The target was an archaeal Zn-ribbon domain-containing OB-fold protein.

Target sequence: MPEEPILEDRRILDLRYRMPILQIREFFTGLEEGKVRGTKCRDCGKTYFPPQSECSSCMTKNMDWIDFSGNAVLETFTTVEVAPTSFAGEGKYVVAVGKLEEGINVLSWLNLGDTSDIKIGMKLKLKSVRKKEGYYSYEFFPE

Starting binder sequence: GFSEEDEKAIEEFVKILEEMGYSPEDIKKQVEEIKKNAKSRKMLILLMGAILLAQAGLIPQFQAQLIFSDLLQQ

Co-folded model of the target and the binder:
Amino acid sequence: MPEEPILEDRRILDLRYRMPILQIREFFTGLEEGKVRGTKCRDCGKTYFPPQSECSSCMTKNMDWIDFSGNAVLETFTTVEVAPTSFAGEGKYVVAVGKLEEGINVLSWLNLGDTSDIKIGMKLKLKSVRKKEGYYSYEFFPE
Amino acid sequence: GFSEEDEKAIEEFVKILEEMGYSPEDIKKQVEEIKKNAKSRKMLILLMGAILLAQAGLIPQFQAQLIFSDLLQQ
């Protein structure tokens, strides 16, 4: 068996996670290529994020990888007002749910300057982001 | 505009944060921000859940996406 790769996600959160990514390798290589990927069932067209190797509706493994356009609309958000010490030093954080044009909801950080002009319904772009520690993430930006 | 059931969920959220040692002022601010932007019970639960996952050190976005997958896609 190949050794399981380790996923580390380290924003201001300073967290480490170890998860097997053999089933979702294409997702992580996609981030390195500037893409946020999901899967789509060949038989019924249902889209999945997180990516899935099987369609829960059709019970098939006939799944294609797709690149999301990144076009999204803000569904809801909150500023993070109660934050653990690991969040220190990076300013104000905004957690957001954005609905992708492909029809799925994604939860991630929303990157903003100091503006207070966040409005539900605003256009967002979901992008692959290289963090300063060298790992990759996906995050929303205003469009 | 929130229902009695929604307010009970908020009370539990507040109790959890109080037990973690946050000040009443910070907790109140967090609740106000969530209530301002949550237009449904689904959104309310998602936002409170995200804040609680942050307390446990569990917000990489991908893991949160997995944990809340069914609620996100309702």

All structures and binding effects described here were computed, and none was measured.

## Round 1

The Q30L, K39M, A54S variant, built from the starting sequence, was predicted to bind about equally well and was not kept. Binder Gln30 had hydrogen-bonded to target Thr78 and the backbone of Thr79, Glu81 and Val82. Leu30 and Met39 made no steady contact, and Ser54 only grazed target Phe87. The binder shifted, and new packing from its third helix onto target Thr76 and Thr78 may have compensated.

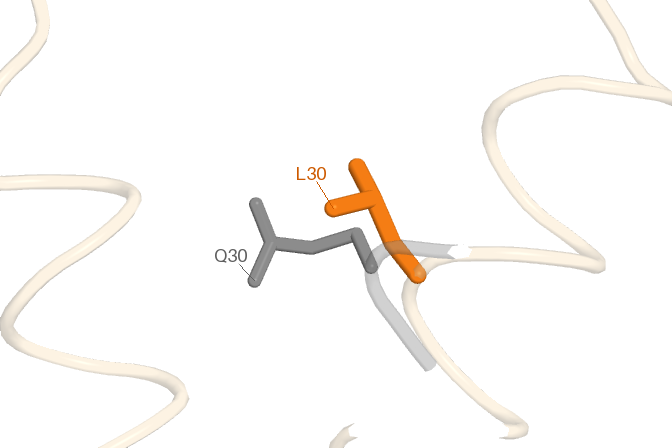
Q30L, with the old binder overlaid on the new pose, old side chain gray and new orange; target residues, blue in close-ups, are too distant to appear. Only one of the repeated predictions is pictured each time, with dashes for its possible hydrogen bonds; a bond that most other predictions lack is treated as absent in the text.

## Round 2

When Q30H and Q65G were made, predicted recognition of the target deteriorated sharply. No reliable pose emerged. Like Gln30, binder Gln65 had hydrogen-bonded to the target backbone, in its case at Asn105 and Leu107. Glycine has no side chain to do this and tends to destabilize helices, though Q30H may also have contributed.

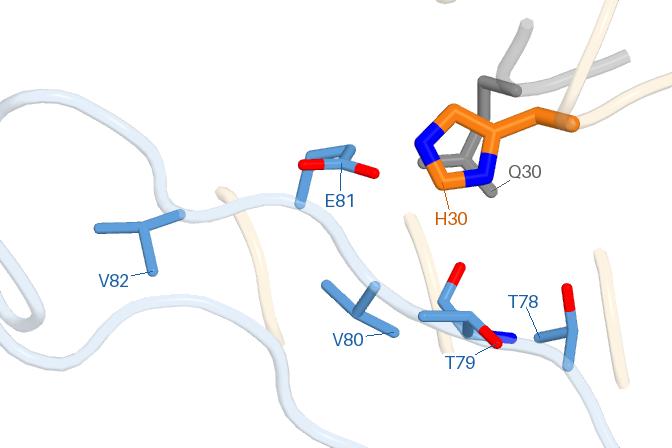
Q30H beside target Thr78 through Val82.

## Round 3

With K29H, L47W and I59P in place, the modelled binder fell far short of the parent sequence. Its position on the target was uncertain. Binder Lys29 had formed a salt bridge with target Glu81, Leu47 had rested on target Thr76 through Thr78, and Ile59 on target Trp109. A weakened charge pair, an oversized ring or a constrained loop could each have been responsible.

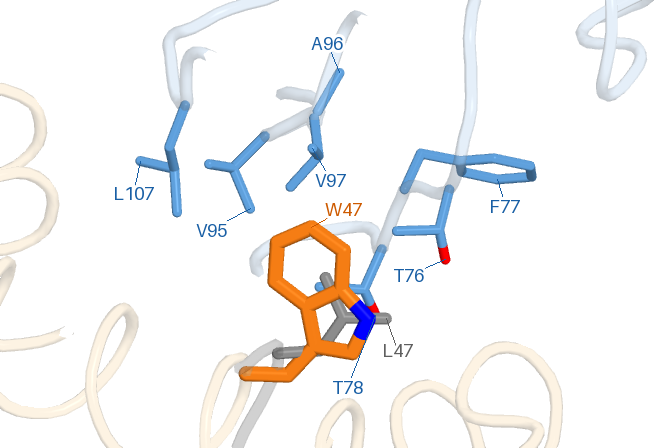
L47W near target Thr76, Phe77, Thr78 and Leu107.

## Round 4

The Y22F, A54I, Q61W variant was predicted to be a much stronger binder and became the parent sequence. Binder Phe22 still lay against target Val82 and Ala83, without tyrosine's hydrogen bond. Ile54 extended alanine's contact with target Phe87 to Pro84 and Trp109. Trp61 gave up glutamine's side-chain hydrogen bonds but added packing against target Val95 and Leu107. Fuller burial of nonpolar surface probably helped, though no single mutation could be credited.

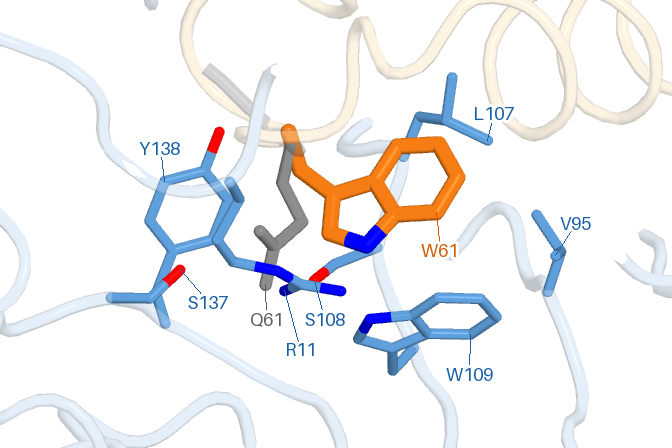
Q61W among target Val95, Leu107, Ser108, Trp109 and Tyr138.

## Round 5

Introducing K42I, F62L and L72F worsened predicted recognition, so the parent sequence stood. Binder Phe62 had nestled among target Phe27, Phe28, Phe49, Pro50, Pro51 and Tyr138; the smaller leucine lost Phe49 and Pro51, suggesting an underfilled pocket. Binder Phe72 lost leucine's backbone hydrogen bond to target Asn105, while position 42 had little contact to lose.

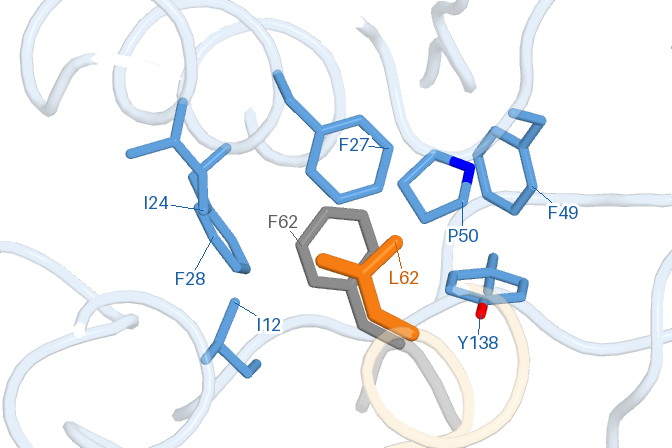
F62L among target Phe27, Phe28, Phe49, Pro50 and Tyr138.

## Round 6

Carrying I34Q and G57L, the binder was expected to underperform the parent sequence by a wide margin. Binder Gln34 still touched target Thr78, and position 57 made no steady contact before or after. However, binder Leu17 lost its packing and Gln30 its hydrogen bond at target Val82. Replacing a flexible loop glycine or a nonpolar helix residue may have disturbed the binder's shape.

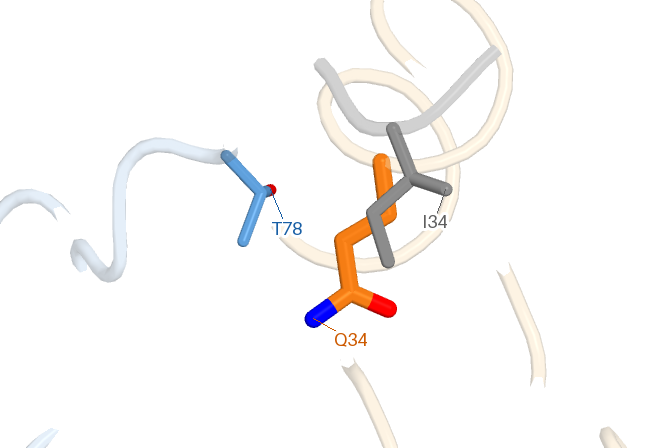
I34Q beside target Thr78.

## Round 7

The D26N, I34V variant came out as a weaker binder in the prediction. Binder residue 26 only brushed target Glu81 and Val82 in either form. Valine, one carbon shorter than isoleucine, scarcely reached target Thr78, making that lost packing the likelier cause.

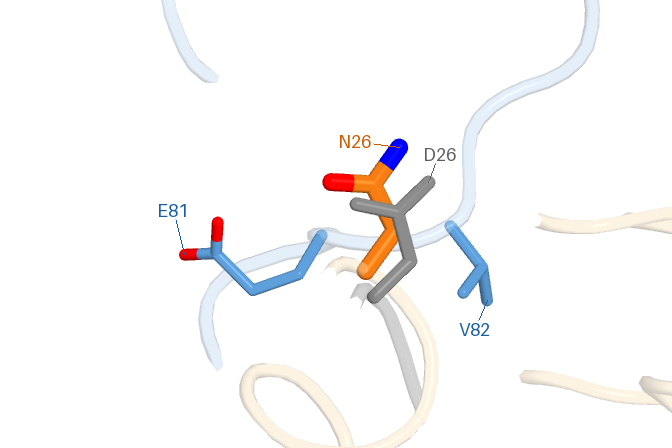
D26N near target Glu81 and Val82.

## Round 8

Once I27F and L66Y were made, computed recognition declined steeply. Binder Phe27 lost isoleucine's faint contact with target Val82, while Tyr66 kept target Pro50 and added Met19. Meanwhile, binder Leu17, Phe22 and Gln30 lost packing on target Val82, Ala83 and Val80, respectively. The added bulk may have unsettled that part of the interface.

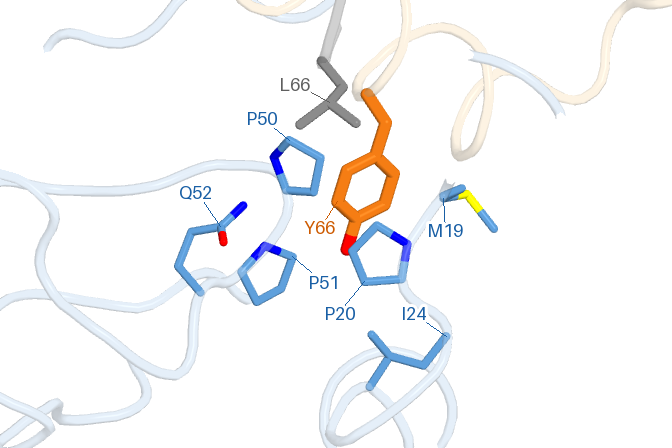
L66Y near target Met19 and Pro50.

## Round 9

With L47I and F62M, the binder was predicted to trail the parent sequence badly. The variant could not be placed with confidence. Isoleucine branches closer to the backbone than leucine and may have fitted poorly against target Thr76 through Thr78. Methionine, like leucine earlier, lacked the flat ring that had occupied the target's aromatic pocket.

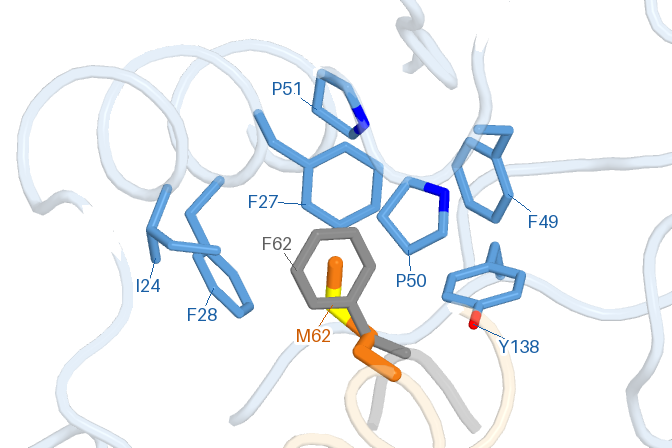
F62M among target Phe27, Phe28, Phe49, Pro50 and Tyr138.

## Round 10

The I27V, L58M variant was predicted to be neither stronger nor weaker and was set aside. Binder residue 27 still only skimmed target Val82, and residue 58 had no lasting contact in either form. Conservative changes at these marginal positions seemed to be tolerated.

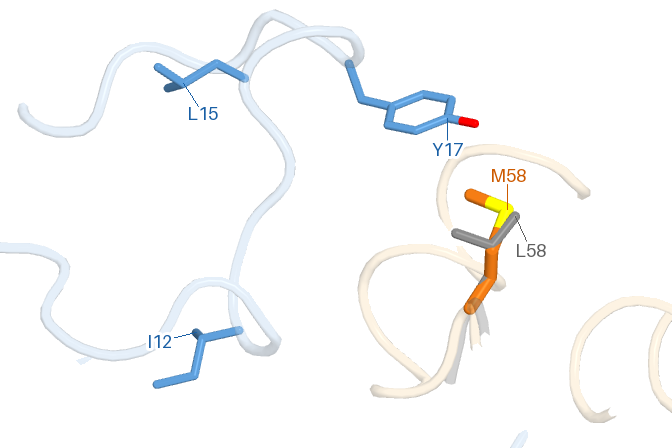
L58M near target Ile12, Leu15 and Tyr17.

## Round 11

Making L47Q and I54M greatly reduced predicted recognition. Polar Gln47 of the binder lost leucine's packing on target Thr76 through Thr78. Binder Met54 kept target Trp109 and reached Val80 but left Pro84 and Phe87. The pose shifted, and binder Leu17 and Phe22 came away from target Val82, suggesting that the original pair had helped seat the binder.

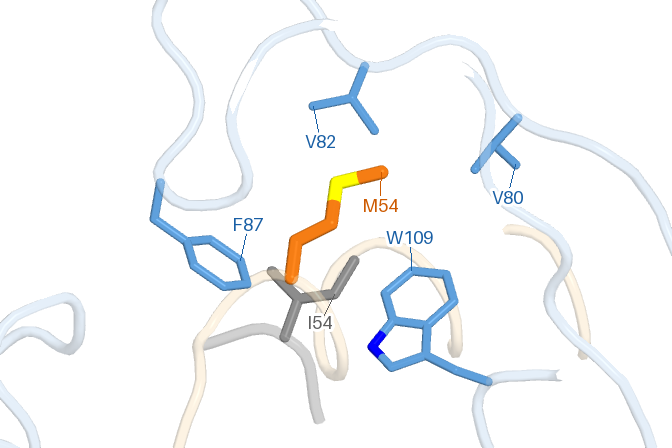
I54M near target Val80, Val82, Phe87 and Trp109, with the old binder overlaid on the new pose.

## Round 12

With Q30D and L46V in place, the modelled binder underperformed the parent sequence. The shorter Asp30 of the binder kept hydrogen bonds to the backbone of target Glu81 and Val82 but lost those to Thr78 and Thr79. Binder Asp26 also came close to the like-charged target Glu81. These costs apparently outweighed binder Val46's new packing on target Leu107.

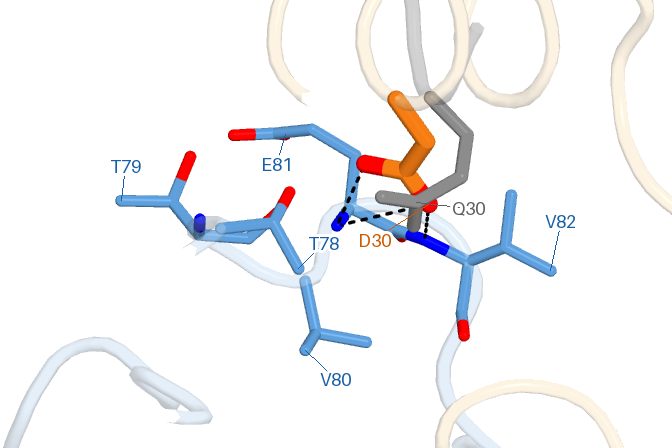
Q30D beside target Thr78 through Val82.

## Round 13

The Q30S, A50Q variant was computed to be a far weaker binder. No dependable pose was found. Serine was probably too short to reproduce binder Gln30's hydrogen bonds. Binder Ala50 had sat against target Leu107, where a larger, polar glutamine may not have fitted. Since Gln30's contacts had been lost in round 1 without a net penalty, Q30S could not simply take the blame.

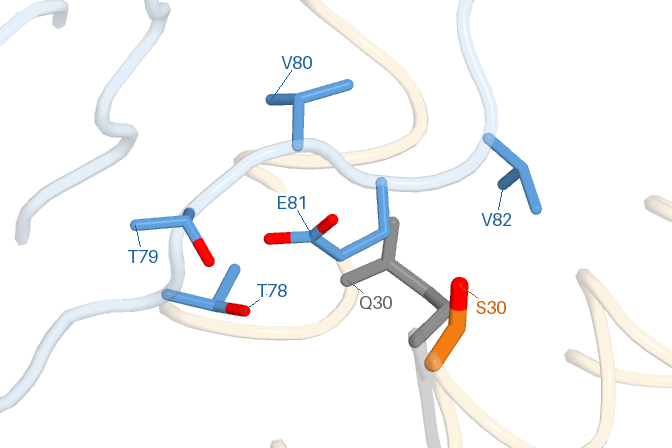
Q30S beside target Thr78 through Val82, with the variant overlaid on the earlier pose.

## Round 14

After M43R, A64E and Q73K, predicted recognition deteriorated. Binder Arg43 kept methionine's packing on target Thr76 and formed a salt bridge with Glu75, while Glu64 made no steady contact. Binder Lys73 lost glutamine's packing on target Ile104 and Asn105 and its hydrogen bond to the Asn105 backbone. The new charge pair apparently did not cover the losses.

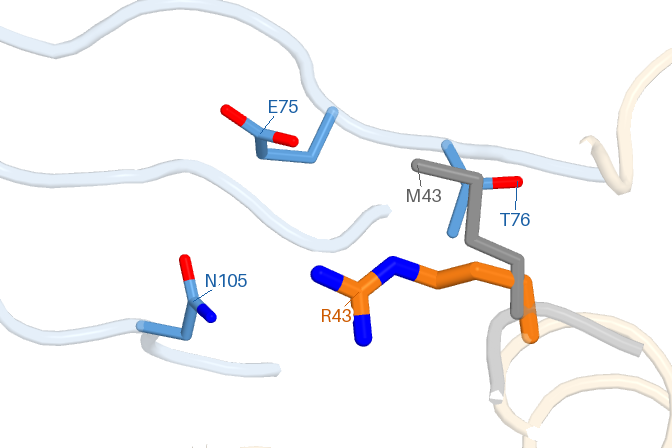
M43R near target Glu75, Thr76 and Asn105.

## Round 15

Bearing D26F and Q63N, the binder was expected to fall short of the parent sequence. Both binder residues gained packing, Phe26 on target Val80 and Asn63 on target Tyr17. Yet binder Leu17 left target Val82, Phe22 left target Ala83, and Gln30 lost its hydrogen bond to target Glu81. The new contacts seemed a poor trade for the old.

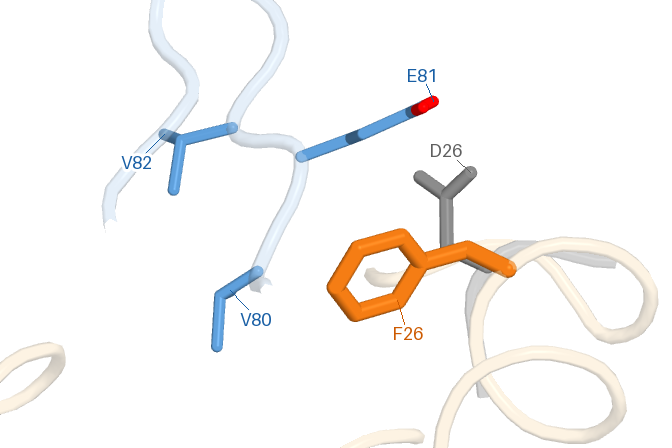
D26F near target Val80, Glu81 and Val82.

## Round 16

The M43H, I59F variant was predicted to be the stronger binder and became the new parent sequence. Binder His43 kept methionine's packing on target Thr76 but not Glu75. Binder Phe59 lost isoleucine's light touch on target Trp109, and Phe68 no longer rested on target Leu107. These contacts did not explain the gain.

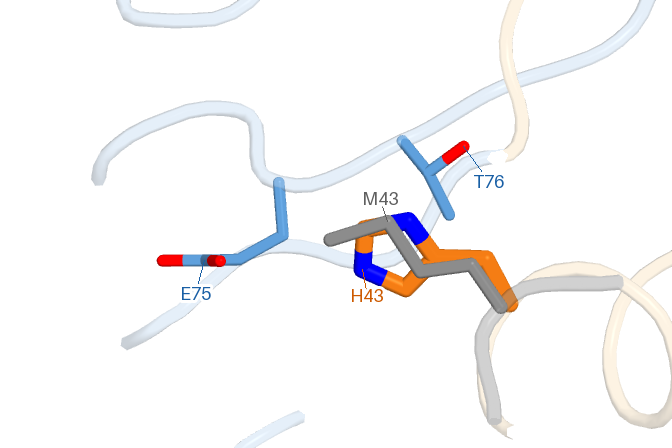
M43H near target Glu75 and Thr76.

## Round 17

When E32K, E33D and L66M were made, predicted recognition continued essentially unaltered, and the parent sequence was retained. Binder residue 32 remained out of steady contact. Binder Asp33 lost glutamate's packing on target Glu81 but hydrogen-bonded to Thr78 and the Thr79 backbone. Binder Met66 covered target Met19 and Pro50 just as leucine had.

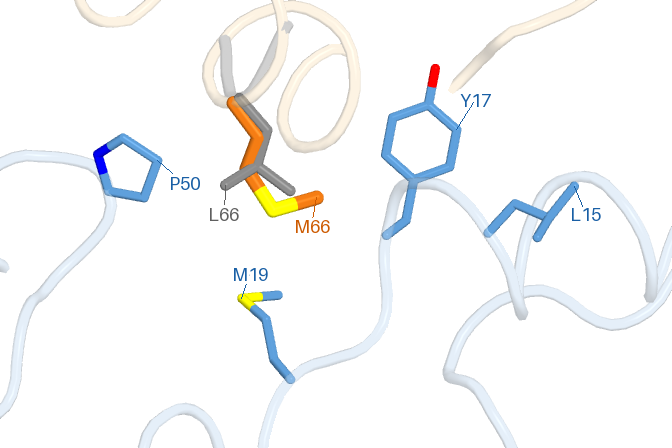
L66M near target Met19 and Pro50.

## What the predictions favored

The best design came from round 16 and carried Y22F, M43H, A54I, I59F and Q61W. It had a confidently modelled interface and was predicted to bind far better than the starting sequence.

Final binder sequence: GFSEEDEKAIEEFVKILEEMGFSPEDIKKQVEEIKKNAKSRKHLILLMGAILLIQAGLFPWFQAQLIFSDLLQQ

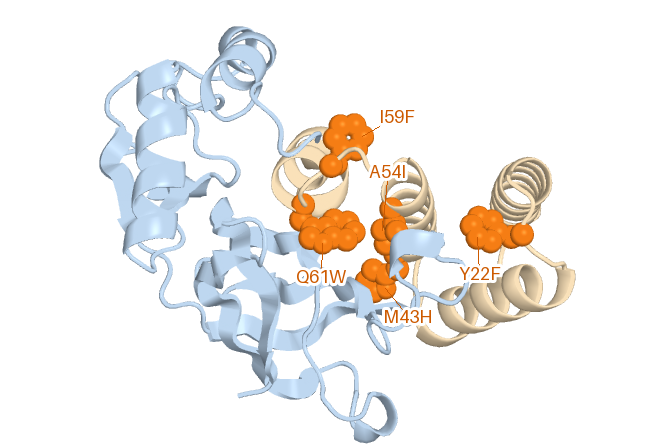
The final complex, with the target pale blue, the binder pale orange and side chains changed from the start as orange spheres.

The predictions favored well-fitted nonpolar side chains: binder Trp61 against target Val95, Leu107 and Trp109, Ile54 against target Pro84, Phe87 and Trp109, and Phe62 in the pocket around target Phe27, Phe49 and Tyr138. Binder Leu47 and Ile34 suited the target strand around Thr78, Ala50 and Leu72 rested on target Leu107, and Leu17 and Phe22 covered target Val82.

Exposed target backbone appeared to call for long, neutral hydrogen-bonding side chains, supplied by binder Gln30, Gln65 and Gln73, with binder Lys29 pairing with target Glu81. Histidine at binder position 43 and phenylalanine at 59 were favored together, for unclear reasons.

Because mutations were tested in groups, the warnings remained inferences. The predictions argued against replacing binder Leu47 or Phe62, shortening Gln30, Ile34 or Gln65, enlarging Ala50, and adding bulk at binder positions 26 and 27 that might loosen the hold around target Val82.